The surface covered here runs from a group of helices, with exposed hydrophobic side chains among charged ones, to a pocket lined by strands and loops. It belongs to methylenetetrahydrofolate reductase from Pseudomonadota, and the binder is a 93-residue miniprotein.

Target sequence: MSKPNFSLEVFPPKTAATTLSLWKASQELAPFKPEFISVTCGAGGNAPGDTTKEVALVMAQQAHCPVAAHMTCVSGSREELLQLARDYWQSNIRHIVALRGDMPGQERYTPRNDGFAYADELVAALKEVADFDISVAGYPEGHPDSSSMDKELEYLKKKADAGANRIITQFFFDPEVFLRYRDRVAAAGIKAEVVPGLLPVLNFKKMTAFAARCQTSVPEFLHKMFEGVEAEDIDHRLLAMNILSHQITRLHTEGVNFFHLYTLNESMLTRHVCRWIRSAF

Starting binder: DDEDLIEELKEFAEDLLKKMIKVIARAVKVGYISPDNLEQAKDFMLLMYLDMAEDKLENLLNGDDDDDDDDDGFDDFFDSFGGSWFSDFDDDD

Predicted complex (target, then binder):
């Protein structure tokens, strides 16, 4: 019944030039009134929570739209993370994306002895701090560190029962993957809204390598569509827009009314998609 | 140089339309767009055509080029996404 809505995801820039580009993109995208723009944490090397906080606070002031902040278990002690949450609340950040986080280059997760081990514990603690709107991650094709989809759903239920309001999925390219996952989440008695996370195919070669690391299937028709198309070719971008619009349309036909878009900090493709969502539905 | 600006915009717009038609035809050929979805795909591409032509005009009027040196953007996204999303759960057996 309601028109589809969306949220956007950005990541902290590493240089002054990419910082200016992010602010330009956020100003171009904010007028489309996303439900929120989320700011991620870095994982490898030097990716402190301070960078996420700085970007989120500036964006909330400059973009005039709701901002969400990612928060990971691995990034700090219990007290450091709870203080960060209080700081966010005092600065009018009302949305948190609560995640376990990753220790890059390591095959095995070892939780901090002074922190939250898993995202469900973080969710529970955040709800005690304030009435945050909390999103958690869902993995429609399973997680590399999980032995089965049943285990993924058990953990997801713990996160939802702890107080998560929304499940944002890792990216996928086949809408049927998302729809089957949504049905299984509902069958498991999990009440939080399942929101598809959509990644534009801005570089098919890099995306397929990245998807392999994320256990994300790449359908054969995508390989055929990008055959002989270089990433720098405008044809590549036109294909990416077509794929994203088809994903959104297919899912919307099946009752999905909220989409999370991974923007890769660019507005050129994302701006057109946001305008299309606002005008075509 | 209004004549040069108009000619450059016309050339861009004609080329863009040809490429959009080619992209739709390719999607139909590989079975990604079925006949049942074709009208929606055409409507989307028409809106994109207008948006991208408008962007080209704004760039020509302002003398701006798009900032396309963002090869690090995807790698930076991967670093951010992998650290946050990649290991959200890890149940040791």
């Amino acid at each position: 019944m309601s028109k589809p809505n969306f949220s956007l995801e950005v990541f902290p820039p590493k240089t002054a030039a990419t910082t200016l580009s992010l602010w330009k993109a956020s100003q171009e995208l904010a007028p489309f009134k996303p439900e929120f723009i989320s700011v991620t944490c870095g994982a490898g090397g030097n990716a402190p929570g301070d960078t996420t906080k700085e970007v989120a606070l500036v964006m909330a002031q400059q973009a005039h739209c709701p901002v969400a902040a990612h928060m990971t278990c691995v990034s700090g002690s219990r007290e450091e993370l709870l203080q960060l949450a209080r700081d966010y609340w005092q600065s009018n950040i009302r949305h948190i994306v609560a995640l376990r986080g990753d220790m890059p280059g390591q095959e095995r997760y070892t939780p901090r002895n002074d922190g939250f081990a898993y995202a469900d514990e973080l969710v529970a603690a955040l709800k005690e701090v304030a009435d945050f709107d909390i999103s958690v991650a869902g993995y429609p094709e399973g997680h590399p560190d999980s032995s089965s989809m049943d285990k993924e759903l058990e953990y997801l239920k713990k996160k939802a029962d702890a107080g998560a309001n929304r499940i944002i999925t890792q990216f996928f390219f086949d809408p049927e993957v998302f729809l089957r996952y949504r049905d299984r989440v509902a069958a498991a008695g999990i009440k939080a809204e399942v929101v598809p996370g959509l990644l534009p195919v801005l570089n098919f070669k890099k995306m397929t390598a990245f998807a392999a690391r994320c256990q994300t299937s790449v359908p054969e028709f995508l390989h055929k569509m990008f055959e002989g198309v270089e990433a720098e070719d405008i044809d590549h971008r036109l294909l990416a827009m077509n794929i994203l619009s088809h994903q959104i349309t297919r899912l919307h036909t099946e009752g999905v009314n909220f989409f999370h878009l991974y923007t890769l900090n660019e507005s050129m493709l994302t701006r057109h998609v946001c305008r299309w969502i606002r005008s075509a539905f | 140089d209004d004549e040069d600006l108009i000619e450059e915009l016309k050339e861009f717009a004609e080329d863009l339309l040809k490429k959009m038609i080619k992209v739709i035809a390719r999607a139909v050929k590989v079975g990604y767009i079925s006949p049942d979805n074709l009208e929606q795909a055409k409507d989307f591409m028409l809106l994109m055509y207008l948006d991208m032509a408008e962007d080209k005009l704004e760039n020509l009027l302002n003398g701006d080029d798009d900032d396309d040196d963002d090869d690090d953007g995807f790698d930076d996204f991967f670093d951010s996404f992998g650290g946050s999303w990649f290991s959200d759960f890890d149940d040791d057996d």

Every structure and binding effect described here is a computational prediction, not a measurement. Each candidate carries replacements in the binder and is compared with the reference, the best design so far.

Q: The binder's Ser84, in helix 3, hydrogen-bonds to the backbone of target Cys41, while its loop residue Asp90 has no lasting contact. What follows from phenylalanine in place of Ser84 and glutamate in place of Asp90?

A: Predicted binding is about the same, so the reference stays. Phe84 rests against target Leu99, Glu90 remains free, and nearby contacts shift. The new packing may simply offset the lost hydrogen bond.

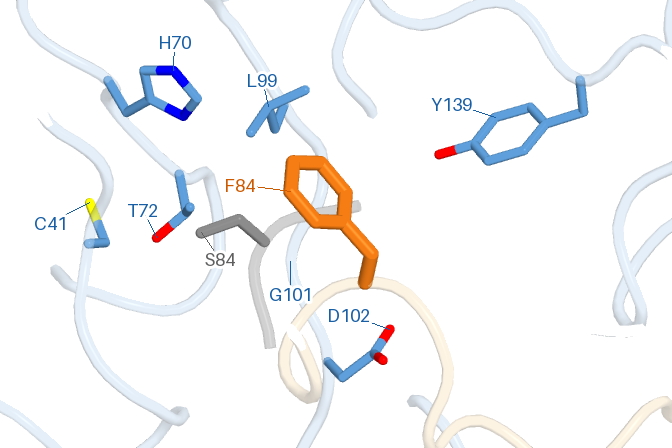
Phenylalanine (orange) in place of Ser84 (gray), with target residues including Cys41, His70 and Leu99 in blue. Only one of the repeated predictions is pictured each time, with dashes for its possible hydrogen bonds; a bond that most other predictions lack is treated as absent in the text.

Q: Ala27, in binder helix 1, only grazes target Met225. What does threonine in place of Ala27 do?

A: The modelled interaction hardly changes, and alanine stays. Thr27 packs against Met225 and hydrogen-bonds to target Asn242, but binder Asp55 loses its hydrogen bond to target His272. Gains and losses plausibly cancel.

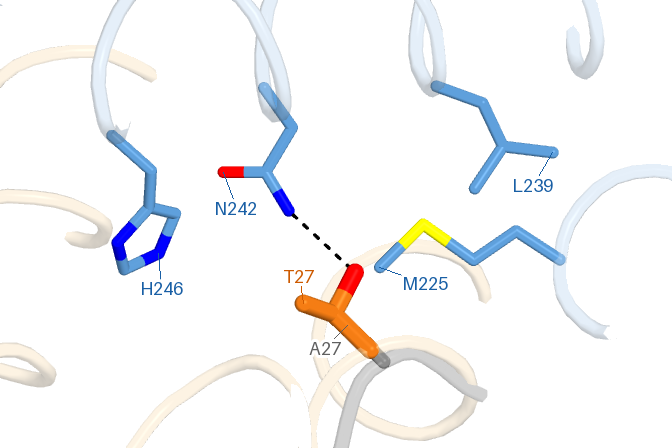
Threonine in place of Ala27, beside target Met225 and Asn242.

Q: Phe81, in binder helix 3, sits among target Gln170, Phe171, Phe210, Cys214 and Tyr262. How does alanine in place of Phe81 fare?

A: It comes out level in the prediction and is not kept. Ala81 makes no steady contact, while binder Trp85 picks up target Leu99. The contacts do not explain why losing so much packing costs so little.

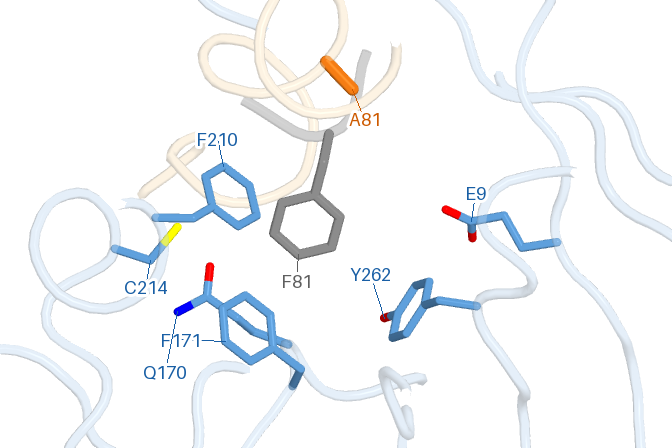
Alanine in place of Phe81, with target Phe171, Phe210 and Tyr262.

Q: The binder's loop residue Ile33 brushes target Asn242, and its Phe44, in helix 2, lies against target Met241, Ser245 and Trp276. What about asparagine in place of Ile33 with leucine in place of Phe44?

A: The pair is predicted to weaken binding and is dropped. Asn33 hydrogen-bonds to Asn242, but Leu44 retains only Trp276. Leucine probably covers this patch less well than an aromatic ring, though either replacement could be responsible.

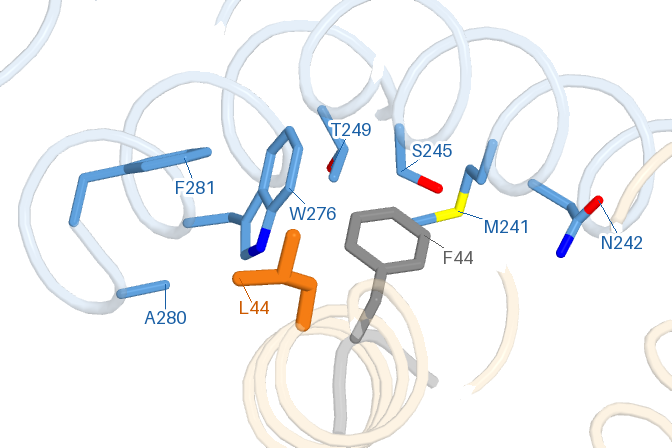
Leucine in place of Phe44, near target Met241, Ser245 and Trp276.

Q: Tyr32, in a binder loop, nestles among target Phe221, Met225, Ile243 and His246 and hydrogen-bonds to the Ile243 backbone. Asp71, in another loop, has no steady partner. What comes of serine in place of Tyr32 and glutamate in place of Asp71?

A: The modelled interaction gets weaker, and the reference stands. Ser32 touches Phe221 and bonds through its own backbone to His246, while Glu71 finds no partner. Binder Lys22, Met52 and Asp55 also lose contacts. Removing the ring from a largely hydrophobic niche is the likelier cause, although it is not tested alone.

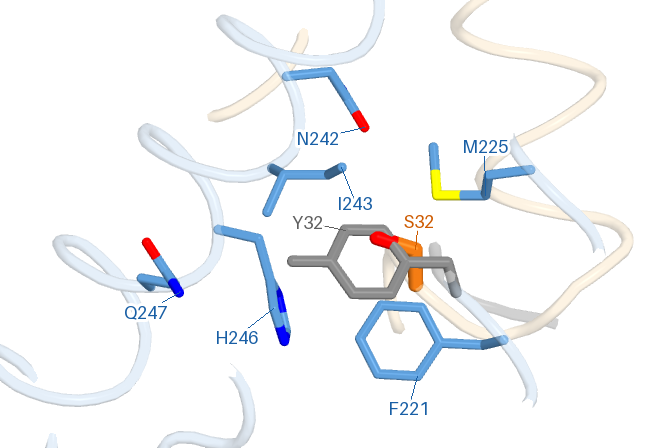
Serine in place of Tyr32, among target Phe221, Met225, Ile243 and His246.

Q: Arg26, in binder helix 1, hydrogen-bonds to the backbone of target Lys224, Met225 and Glu227, and leans on Met225 and Leu239. What is the effect of glutamate in place of Arg26?

A: It is predicted to impair binding severely and is discarded. The binder cannot be placed reliably, so no new contacts can be read. Arginine donates hydrogen bonds to backbone carbonyl oxygens, which the shorter, negative glutamate would probably repel.

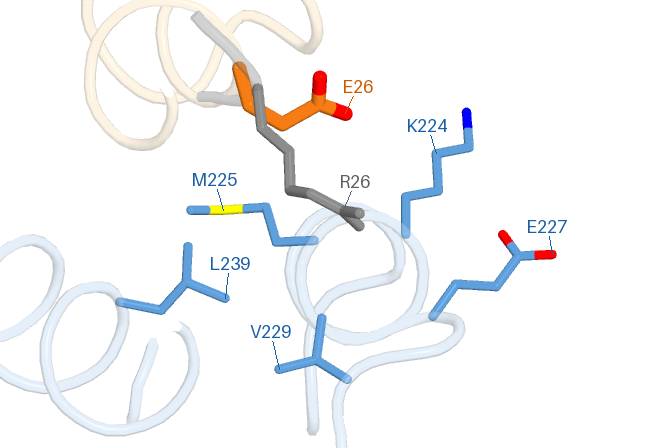
Glutamate in place of Arg26, with target Lys224, Met225 and Glu227.

Q: The binder's loop residue Asp68 has no stable contact, while its Phe81 occupies the pocket around target Phe171, Phe210 and Tyr262. How does a candidate with phenylalanine in place of Asp68 and tryptophan in place of Phe81 compare?

A: It comes out ahead in the prediction and becomes the reference. Phe68 lies against target Arg237, and Trp81 keeps the old pocket partners except Cys214. Added loop packing or a fuller pocket could be helping, and this candidate cannot separate them.

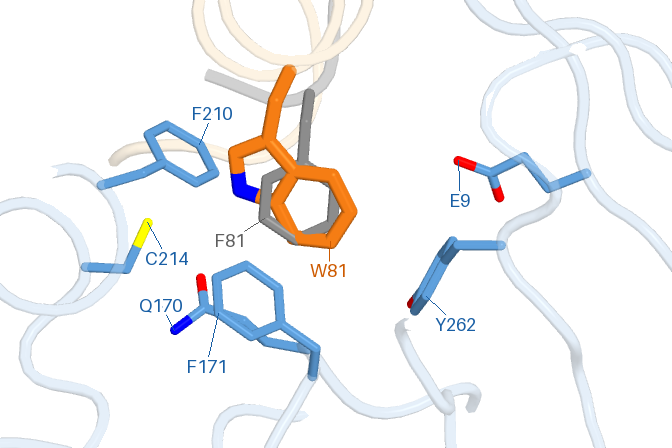
Tryptophan in place of Phe81, among target Gln170, Phe171, Phe210 and Tyr262.

Q: Leu47, in binder helix 2, scarcely reaches target Trp276. What happens with phenylalanine in place of Leu47?

A: This replacement is predicted to strengthen binding and is carried forward. Phe47 packs against target Arg275, Trp276 and Ser279. The larger, flat side chain probably spans a gap that leucine leaves open, and as the only replacement it earns the credit.

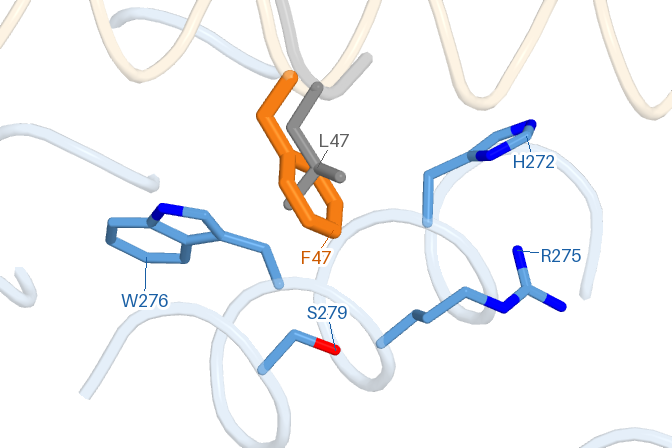
Phenylalanine in place of Leu47, beside target Arg275, Trp276 and Ser279.

Q: In this reference, binder Arg26 bonds to the backbone of target Met225 and Glu227, and the binder's loop residue Asp91 skims target Lys151. What results from glutamate in place of Arg26 together with tyrosine in place of Asp91?

A: The combination is computed to be unfavorable and is set aside. Tyr91 meets target Tyr155, but Glu26 merely grazes target Lys224, and binder Val23 loses target Leu238. As with glutamate alone, the missing backbone hydrogen bonds are the likely cause.

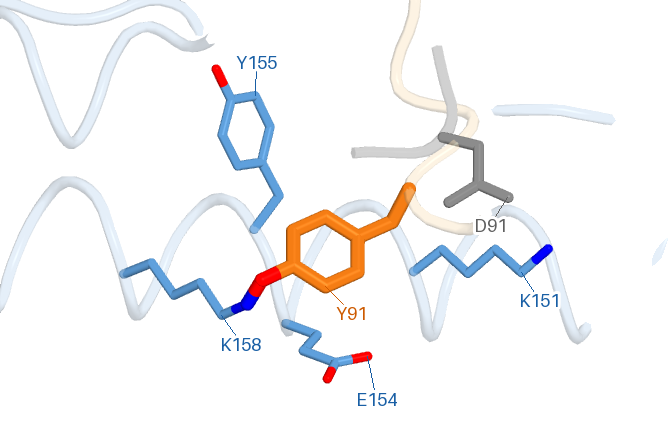
Tyrosine in place of Asp91, near target Lys151 and Tyr155.

Q: In binder helix 3, Phe74 touches target Lys206, Met207 and Leu264, and Phe78 touches target Phe210. What do tyrosine in place of Phe74 and glutamine in place of Phe78 bring?

A: Predicted binding barely moves, and neither is kept. Tyr74 holds Lys206 and Met207 but loses Leu264, while Gln78 still reaches Phe210. Both positions seem to tolerate more polar side chains.

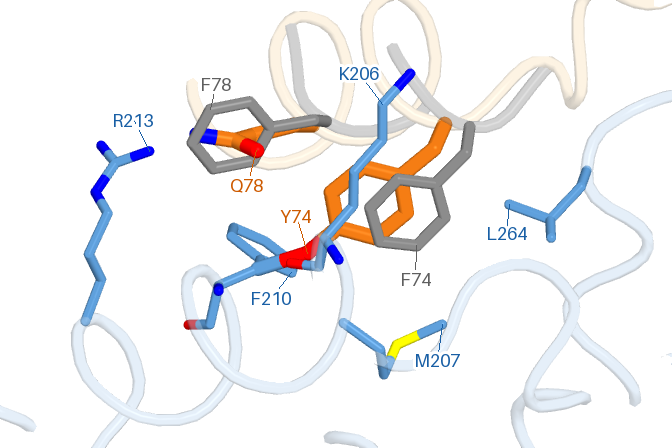
Tyrosine in place of Phe74 and glutamine in place of Phe78, with target Lys206, Met207 and Phe210.

Q: Binder Trp81 contacts target Gln170, Phe171, Phe210 and Tyr262, and the binder's loop residue Phe89 brushes target Tyr139 and Glu152. What about tyrosine in place of Trp81 and aspartate in place of Phe89?

A: The prediction is essentially a tie, leaving the reference intact. Tyr81 keeps the same partners, and Asp89 settles against target Tyr155. The pocket appears to accept different aromatic rings.

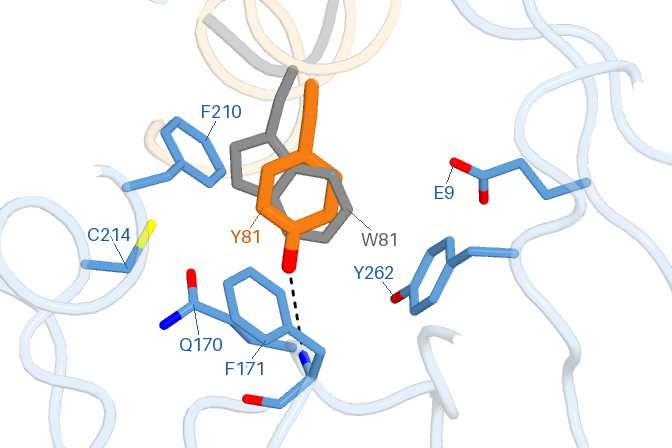
Tyrosine in place of Trp81, among target Phe171, Phe210 and Tyr262.

Q: The binder's loop residue Phe68 now rests on target Met268. What does aspartate in place of Phe68, restoring the starting residue, do?

A: The modelled interaction stays about as strong, and Phe68 remains in the reference. Asp68 has no lasting contact, so this packing seems dispensable. That hints at Trp81 as the source of the earlier joint gain, though the reference has since acquired Phe47.

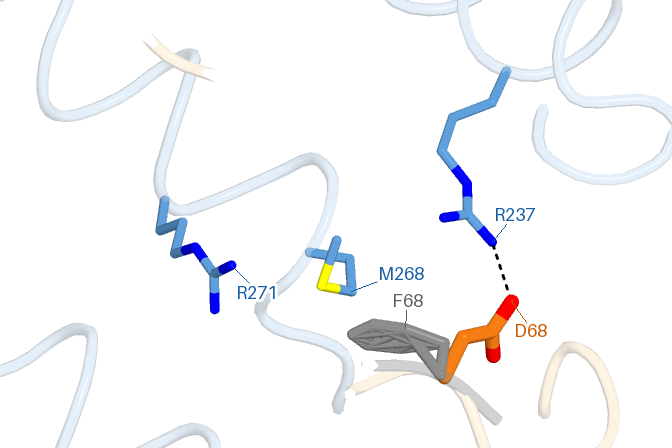
Aspartate in place of Phe68, near target Arg237 and Met268.

Q: Binder Phe74 still lies against target Lys206, Met207 and Leu264, and binder Phe78 against target Phe210. How do alanine in place of Phe74 and methionine in place of Phe78 fare?

A: They are computed to be roughly neutral and are not adopted. Ala74 touches only Lys206, and Met78 keeps Phe210. Together with the earlier pair at these positions, this suggests that neither ring is essential.

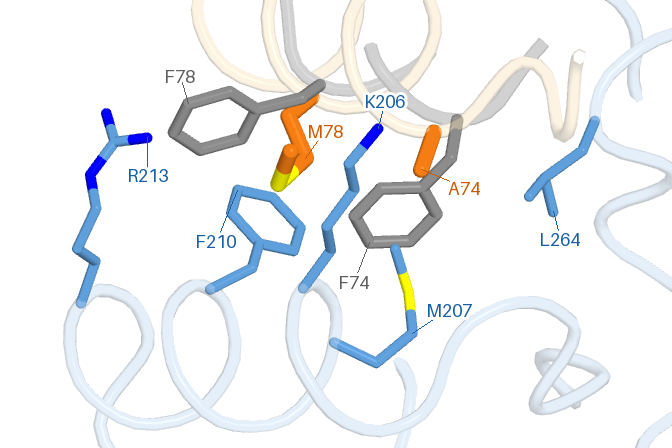
Alanine in place of Phe74 and methionine in place of Phe78, with target Lys206, Phe210 and Leu264.

Q: Lys19, in binder helix 1, leans on target Ile234, and the binder's loop residue Asp71 has no steady partner. What follows from arginine in place of Lys19 and tyrosine in place of Asp71?

A: Together they are predicted to improve binding, and both are kept. Arg19 retains Ile234 and forms salt bridges with target Asp233 and Asp235. Tyr71 packs against target Leu202, Leu264 and Glu266 and hydrogen-bonds to the Leu264 backbone, while binder Phe74 gives up Leu264. Arginine's broad charged group plausibly suits the paired acids, and tyrosine offers the leucines a nonpolar face that aspartate and glutamate lack. The share of each replacement is unknown.

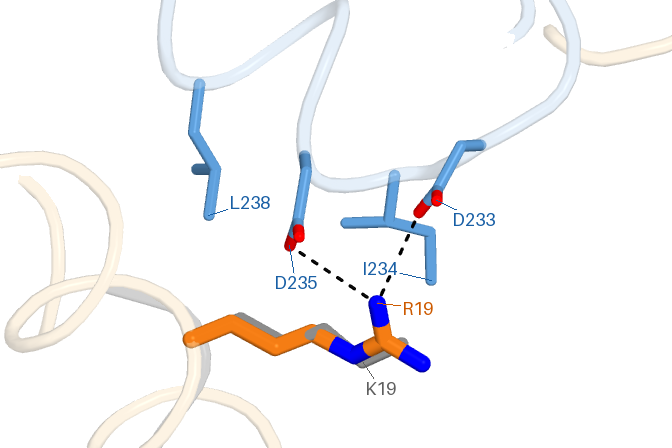
Arginine in place of Lys19, beside target Asp233, Ile234 and Asp235.

This last candidate is the best overall and comes out far ahead of the start in the prediction, with a confidently modelled interface. It carries Arg19, Phe47, Phe68, Tyr71 and Trp81.

Final binder: DDEDLIEELKEFAEDLLKRMIKVIARAVKVGYISPDNLEQAKDFMLFMYLDMAEDKLENLLNGDDDDFDDYDGFDDFFDSWGGSWFSDFDDDD

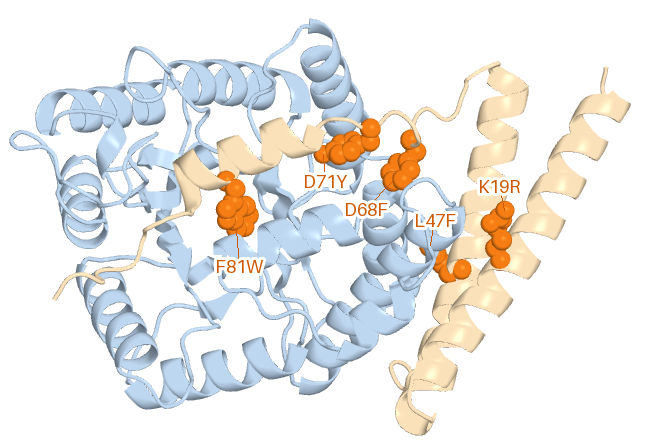
The final complex, with the target pale blue, the binder pale orange and side chains that differ from the start as orange spheres.

The predictions favor a binder that grips the target's helices. The clearest preferences are arginine at binder position 26, donating hydrogen bonds to the backbone around target Met225, and phenylalanine at 47, against target Trp276. Paired replacements suggest, less firmly, aromatic rings at binder positions 32 and 44, arginine at 19 beside the target's aspartates, and tyrosine at 71 against its leucines.

In the pocket, tryptophan at binder position 81 may help, although tyrosine appears comparable and removing the original ring costs little. Positions 68, 74 and 78 look permissive. The predictions argue against glutamate at 26 and probably against smaller side chains at 32 and 44. They also caution against assuming that any new contact helps, since those at 27 and 84 bring no clear computed gain.